# Changes to a nanobody directed at an actinomycete PIN domain protein

The nanobody covers a largely helical surface of a PIN domain-containing protein from Actinomycetes, where nonpolar side chains lie among polar residues and adjoining loops.

Target sequence: MGVTWLLDTHVLLWLLSDPGRLPETWRTRLADPGSTLVVSAASALEVATKERLGKLRVPGLVAGWDAHLRSAGMDPLSITSRHATVAGTLDWEHRDPFDRLLVAQAQCEAHTLLTVDRTILAYSDVATATW

Starting nanobody: QVQLQESGGGLVQAGGSLRLSCAASGRPRLLYAMGWFRQAPGKEREFVAAIRVISGSTKYVDSVKGRFTISRDNSKNTVYLEMNSLKPEDTAVYYCGAMRPSSSFSTSPSAYNYWGQGTQVTVSS

Predicted complex (target, then binder):
Amino acid sequence: MGVTWLLDTHVLLWLLSDPGRLPETWRTRLADPGSTLVVSAASALEVATKERLGKLRVPGLVAGWDAHLRSAGMDPLSITSRHATVAGTLDWEHRDPFDRLLVAQAQCEAHTLLTVDRTILAYSDVATATW
Amino acid sequence: QVQLQESGGGLVQAGGSLRLSCAASGRPRLLYAMGWFRQAPGKEREFVAAIRVISGSTKYVDSVKGRFTISRDNSKNTVYLEMNSLKPEDTAVYYCGAMRPSSSFSTSPSAYNYWGQGTQVTVSS
């Protein structure tokens, strides 16, 4: 059966630019034709913002964002008003808006969020996978 | 699985030019690099040129530097090899290779996971 993965921002960046950070088992699983890879607009905003602020260097990725996703066969996920209102009202003390949006989208779309972020993994009200 | 399809090979006189294309298909298409390799009869498959998918960084074997150019269309998973000033020693079957997400940008054929069927390039004197 196919599995739909919503990628957190760091997992996306590693998969595209620094895949040695992922275990070989996960690189194989994510490449499997049964996998659907979903990338949130929240990640696009996070990456673009951090690069502008000098907190992240990913040459060529922001300028060609949609083309890179399309080229990799990844599905972009827009942020809707429902995603935003759920994110804003999560019963969760974590304040990072990008993480809150990803969690809200995973809940709303019934996707499994692939992440290694311990703060997200500790939040019990979202389906996650990790290594 | 990722599938690769080459095109653009043929017969050309020495000094001539050819443009090879390689289109990748499949979903997902998680590729770190794409490249061109060539194999003459009785010889091992040799590296020609490669390009990193995201960064666009390139590598070339010394014998083709200044004559061949690898490029990639970001909107398609397609890589091109512009071959100029062709010599008879460039005659070979040219193969497109693609590398799954990897820790290094290798020029070794063993680092490439997907291969096309090859396209013949013949340079006559």

All structures and binding effects described here are computed, and none has been measured in a laboratory. Numbering is sequential along each chain. Each mutant is compared with the parent sequence, meaning the best design up to that point.

Initially, the binder's CDR1 runs along target residues Arg70 to Asp75, and its Leu30 rests against target Leu15, Leu30, Ala31 and Leu37. CDR2 reaches target Leu16 and His68, while CDR3 meets target Leu15 and Pro19.

## 1. Mutant R52W, S57D

In the binder's CDR2, Arg52 grazes target Leu16 and Ser17, and Ser57 has no lasting contact. With both changes, predicted binding is improved, and this mutant becomes the parent sequence.

Neither Trp52 nor Asp57 touches the target steadily. Elsewhere, binder Arg29 gains target Pro33 and binder Ile54 gains target Leu61, while binder Leu30 leaves target Leu30, Ala31 and Leu37. The benefit may be indirect and cannot be assigned to either change.

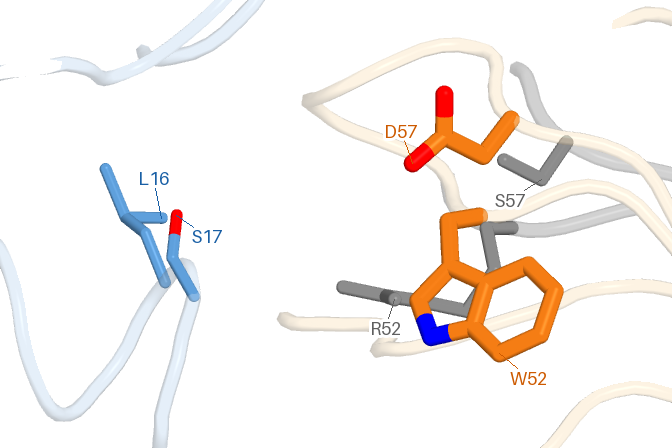
R52W and S57D are shown with target Leu16 and Ser17, with old side chains in gray, new ones in orange and target residues in blue. These views use one predicted model apiece and draw its polar contacts as dashes; the text goes by what most predictions agree on, which may be fewer bonds.

## 2. Mutant Y32I, S55T

Binder Tyr32 in CDR1 lies against target Pro19, and Ser55 in CDR2 skims target Pro59. Computed binding goes down sharply, so the parent sequence stays.

The mutant cannot be placed reliably on the target. Aromatic rings stack well on proline, and isoleucine may be a poor substitute, although Thr55 could also be responsible.

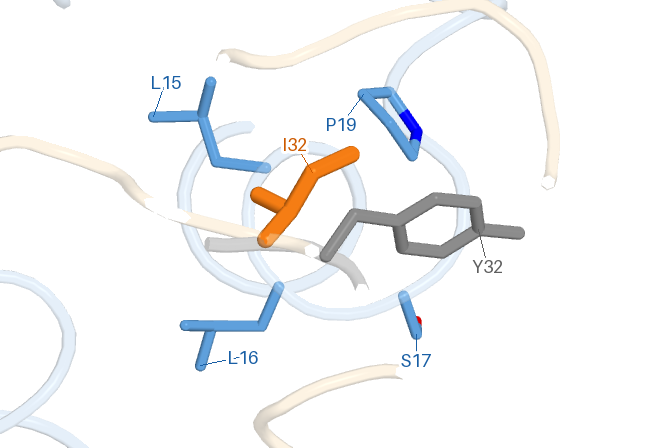
Y32I is shown with target Leu15, Leu16, Ser17 and Pro19.

## 3. Mutant I54L, S102W

Binder Ile54 in CDR2 nestles against target Leu16, Leu61 and His68, while Ser102 in CDR3 brushes target Pro19, Gly20 and Arg27. The pair is computed to be strongly unfavorable and is dropped.

No dependable binding arrangement emerges. Leucine branches farther from the backbone than isoleucine, and tryptophan is much bulkier than serine, so either might disturb the fit.

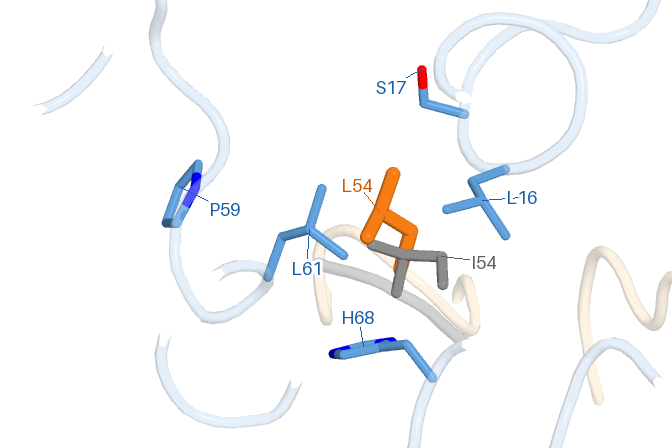
I54L is shown with target Leu16, Leu61 and His68.

## 4. Mutant R27L, R29L, Y32V

Within the binder's CDR1, Arg27 lightly touches target Pro33, Arg29 rests on that same proline, and Tyr32 covers target Pro19. The modelled interface deteriorates greatly, and the parent sequence is retained.

The nanobody sits differently: its Leu27 meets target Leu15, Arg27 and Ala31, Leu29 meets Pro19, and Val32 meets Ser17. Removing two arginines and a ring probably costs the loop the features that position it.

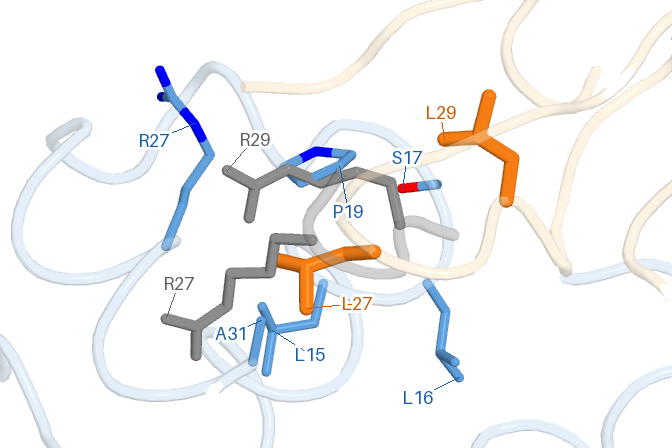
R27L and R29L are shown with target Leu15, Pro19, Arg27 and Ala31, with the old binder laid onto the new pose.

## 5. Mutant I54R

This change replaces binder Ile54, the CDR2 residue contacting target Leu16, Leu61 and His68. Predicted binding is greatly reduced, and isoleucine stays.

The mutant finds no convincing position on the target. Arginine alone causes the loss, plausibly because a long, charged side chain is ill suited to a site lined by leucines.

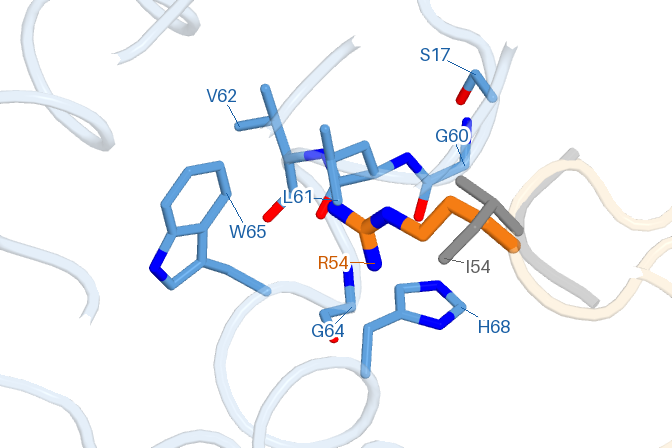
I54R is shown with target Leu61, Trp65 and His68, with the mutant laid onto the earlier design's pose.

## 6. Mutant I54V, S55G

Both changes shorten CDR2 side chains: binder Ile54, against target Leu16, Leu61 and His68, and binder Ser55, at the edge of target Pro59. Computed binding goes up, and both are carried forward.

Val54 keeps Leu16 and His68, and Gly55 forms a main-chain hydrogen bond with Pro59. Binder Arg29 also bonds to the backbone of target Ala31, and framework Asn74 reaches target His68. Together, a compact valine and a flexible glycine may let the loop settle closer.

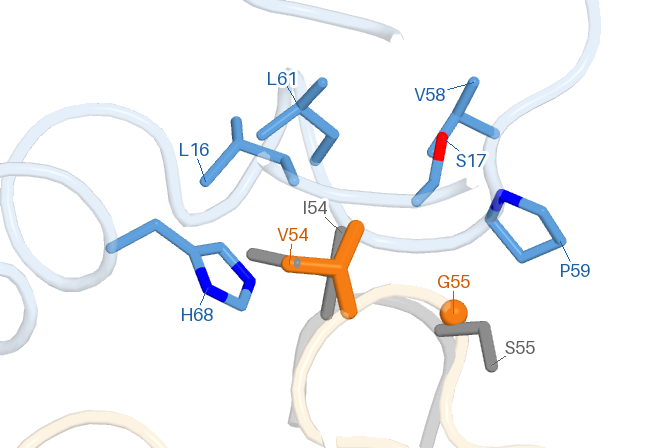
I54V and S55G are shown with target Leu16, Pro59, Leu61 and His68.

## 7. Mutant R29K, L30W, V54T

Binder Arg29 hydrogen-bonds to the backbone of target Ala31 and Ser71 and leans on Pro33. Binder Leu30 contacts target Leu15 and Ala72, and Val54 contacts target Leu16 and His68. The modelled interface deteriorates severely, and none of the changes is kept.

The mutant's placement is uncertain. Lysine offers fewer hydrogen-bond donors, tryptophan may be too large, and threonine brings a hydroxyl into a nonpolar contact. Any of these could contribute.

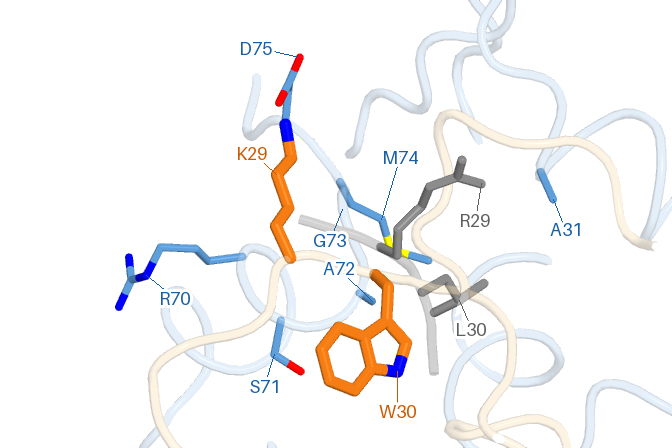
L30W and R29K are shown with target Ala31, Ser71, Ala72 and Met74.

## 8. Mutant P28T, P101N

Binder Pro28 in CDR1 skirts target Arg70 through Gly73, and Pro101 in CDR3 sits on target Pro19. Predicted binding is much reduced, leaving the parent sequence in place.

No trustworthy complex is obtained. Proline restrains the backbone and supplies a nonpolar ring, so these polar replacements may loosen the loops, weaken packing, or both.

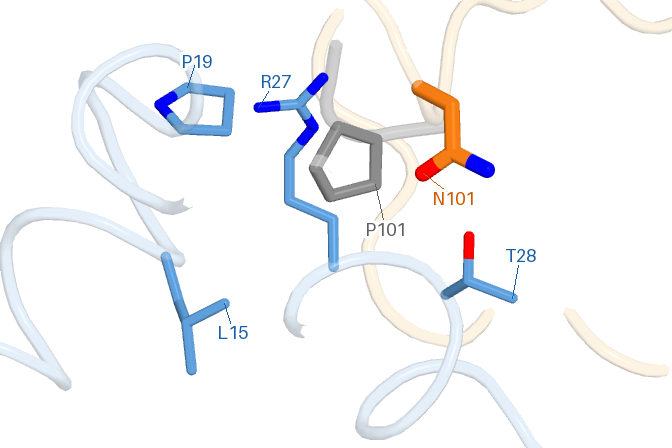
P101N is shown with target Leu15, Pro19, Arg27 and Thr28.

## 9. Mutant W52K, R100L, S108D

Binder Trp52 in CDR2 and Arg100 and Ser108 in CDR3 all lack persistent target contacts. The combination is computed to be favorable and becomes the parent sequence.

Lys52 just reaches target Ser17, while Leu100 and Asp108 remain out of steady contact. Binder Pro101 gains target Ala31, which suggests a small adjustment of CDR3, but the contacts do not reveal which change helps.

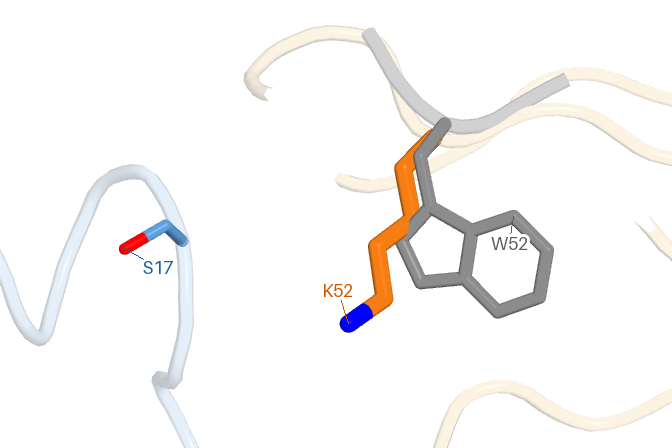
W52K is shown with target Ser17.

## 10. Mutant P28I, V53W, A111D

Binder Pro28 borders target Arg70 through Gly73, Val53 in CDR2 grazes target His68, and Ala111 in CDR3 has no stable contact. Computed binding goes down steeply, and the mutant is set aside.

Ile28 now presses on target Ser71, and Trp53 hydrogen-bonds to it, while Asp111 remains uninvolved. Binder Arg29 trades its main-chain bond with Ser71 for contacts with target Leu30, Ser35 and Leu37, and binder Pro101 loses target Ala31. The new contacts may come at the price of displacing the loops.

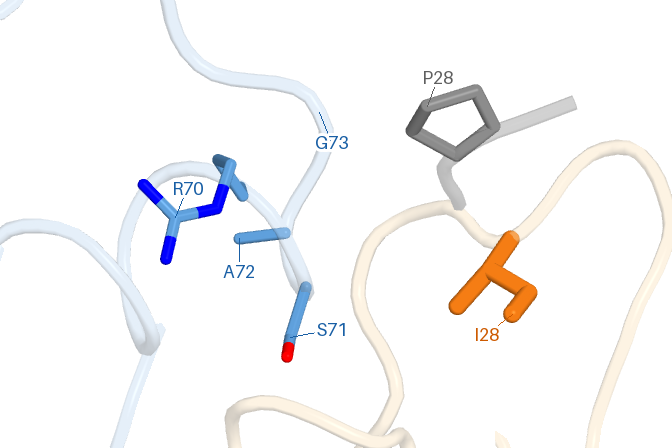
P28I is shown with target Arg70, Ser71, Ala72 and Gly73.

## 11. Mutant G55A, S102Y

Binder Gly55 lies lightly against target Val58 and Pro59, as Ser102 does against target Pro19, Gly20 and Arg27. These changes are computed to be highly unfavorable and are not adopted.

Ala55 instead contacts target Ser17, and Tyr102 contacts target Thr28 and Ala31. Added bulk may push the loops from their preferred positions. Both mutants with an aromatic residue at 102 fare badly, though neither isolates it.

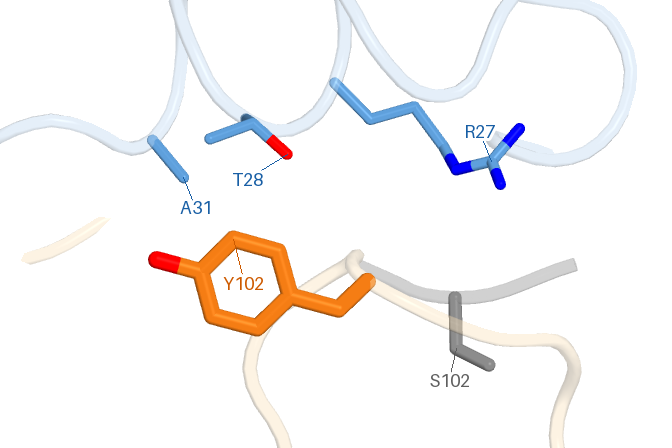
S102Y is shown with target Arg27, Thr28 and Ala31.

## 12. Mutant L31F

Binder Leu31 lies in CDR1 without a sustained target contact. With phenylalanine there, the modelled interface improves, and the change joins the parent sequence.

Phe31 makes no steady contact either. Binder Pro28 gains target Gly73 and framework Asn77 packs against target Ser71, while binder Arg29 loses its main-chain bond to Ser71. The ring may act by supporting the shape of CDR1.

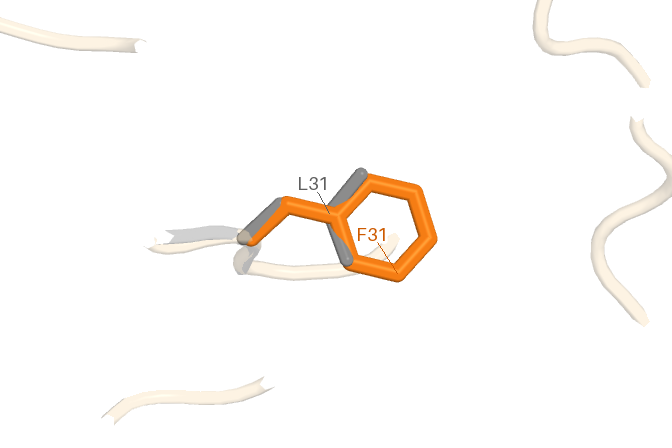
L31F is shown with no target residue close enough to be drawn.

## 13. Mutant L30E

Binder Leu30 in CDR1 is tucked against target Leu15, Ala72 and Met74. Predicted binding is drastically reduced by this single change, so leucine remains.

The mutant has no well-defined position on the target. Glutamate would probably have to shed water among nonpolar side chains with no compensating charge.

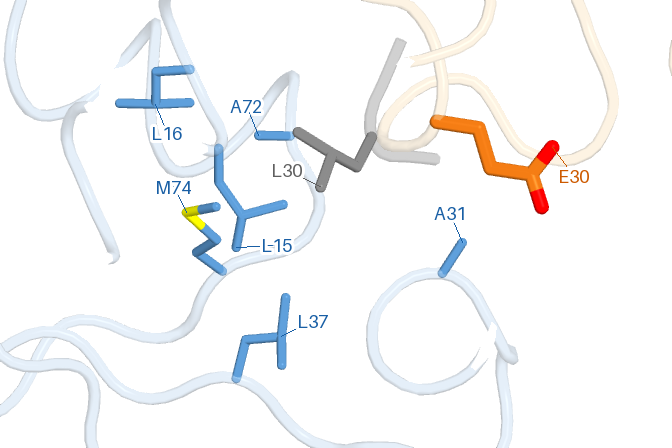
L30E is shown with target Leu15, Ala72 and Met74.

## 14. Mutant P28H, V54L

Binder Pro28 rests on target Gly73, and Val54 on target Leu16 and His68. Computed binding goes down by a wide margin, and both changes are discarded.

His28 hydrogen-bonds to the backbone of target Leu30, Ala31 and Asp32, and Leu54 adds target Ser17, Val58 and Leu61. Binder Leu100 reaches target Ala31. However, binder Arg27 and Arg29 both leave target Pro33, and Arg29 loses its bond to Ala31. Histidine appears to usurp the arginines' site, although leucine may share the blame.

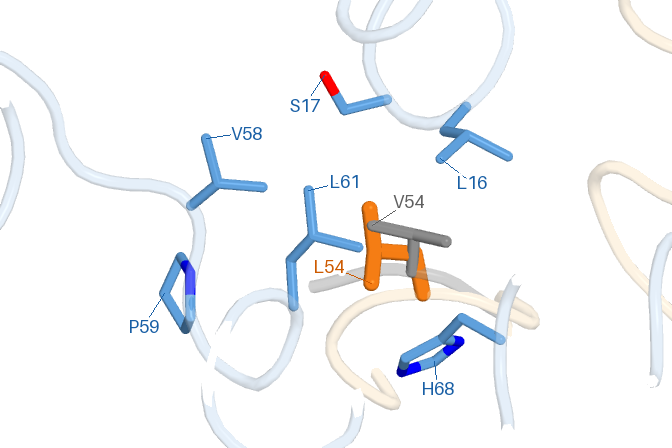
V54L is shown with target Leu16, Ser17, Val58, Leu61 and His68.

## 15. Mutant S103D

Binder Ser103 in CDR3 has only glancing contact with target Gly20 and Arg27. Predicted binding is essentially unchanged, and the parent sequence stands.

Asp103 touches the same residues just as lightly. No salt bridge to Arg27 appears, perhaps because this peripheral position stays exposed to water.

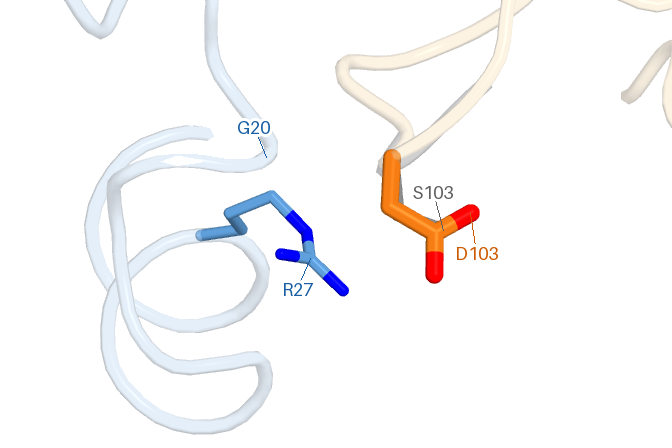
S103D is shown with target Gly20 and Arg27.

## The resulting design

The best design is mutant 12, which carries L31F, R52K, I54V, S55G, S57D, R100L and S108D. Its predicted binding is greatly improved over the start, and its interface is modelled with confidence.

Final nanobody: QVQLQESGGGLVQAGGSLRLSCAASGRPRLFYAMGWFRQAPGKEREFVAAIKVVGGDTKYVDSVKGRFTISRDNSKNTVYLEMNSLKPEDTAVYYCGAMLPSSSFSTDPSAYNYWGQGTQVTVSS

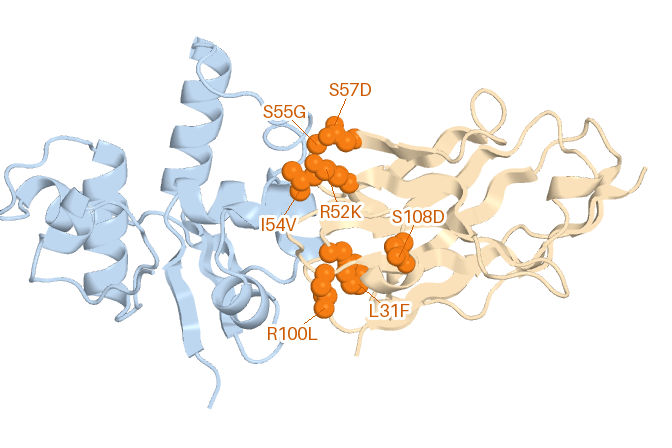
The whole complex is shown with the target in pale blue, the binder in pale orange and side chains that differ from the start as orange spheres.

## What the predictions favor

The predictions favor modestly sized nonpolar residues at two binder positions: Leu30 against target Leu15, Ala72 and Met74, and Val54 against target Leu16 and His68. Glutamate at 30 and arginine at 54 are each strongly disfavored on their own. Valine at 54 is favored in combination with glycine at 55.

Around these anchors, the models favor keeping the binder's rings: Tyr32 on target Pro19, Pro101 on Leu15, Pro19 and Ala31, and Pro28 on Gly73. Binder Arg27 and Arg29 lie against target Pro33 and hydrogen-bond to the backbone of Pro33 and Ala31, respectively. In the framework, Asn74 bonds to target Gly64 and His68, and Asn77 rests on Ser71. Support for keeping the rings and arginines comes from combined changes, as does the caution against aromatic bulk at binder positions 53 and 102.

Overall, the predictions favor preserving this arrangement and refining residues beside it, as with binder Phe31, and they disfavor added contacts that displace the existing ones.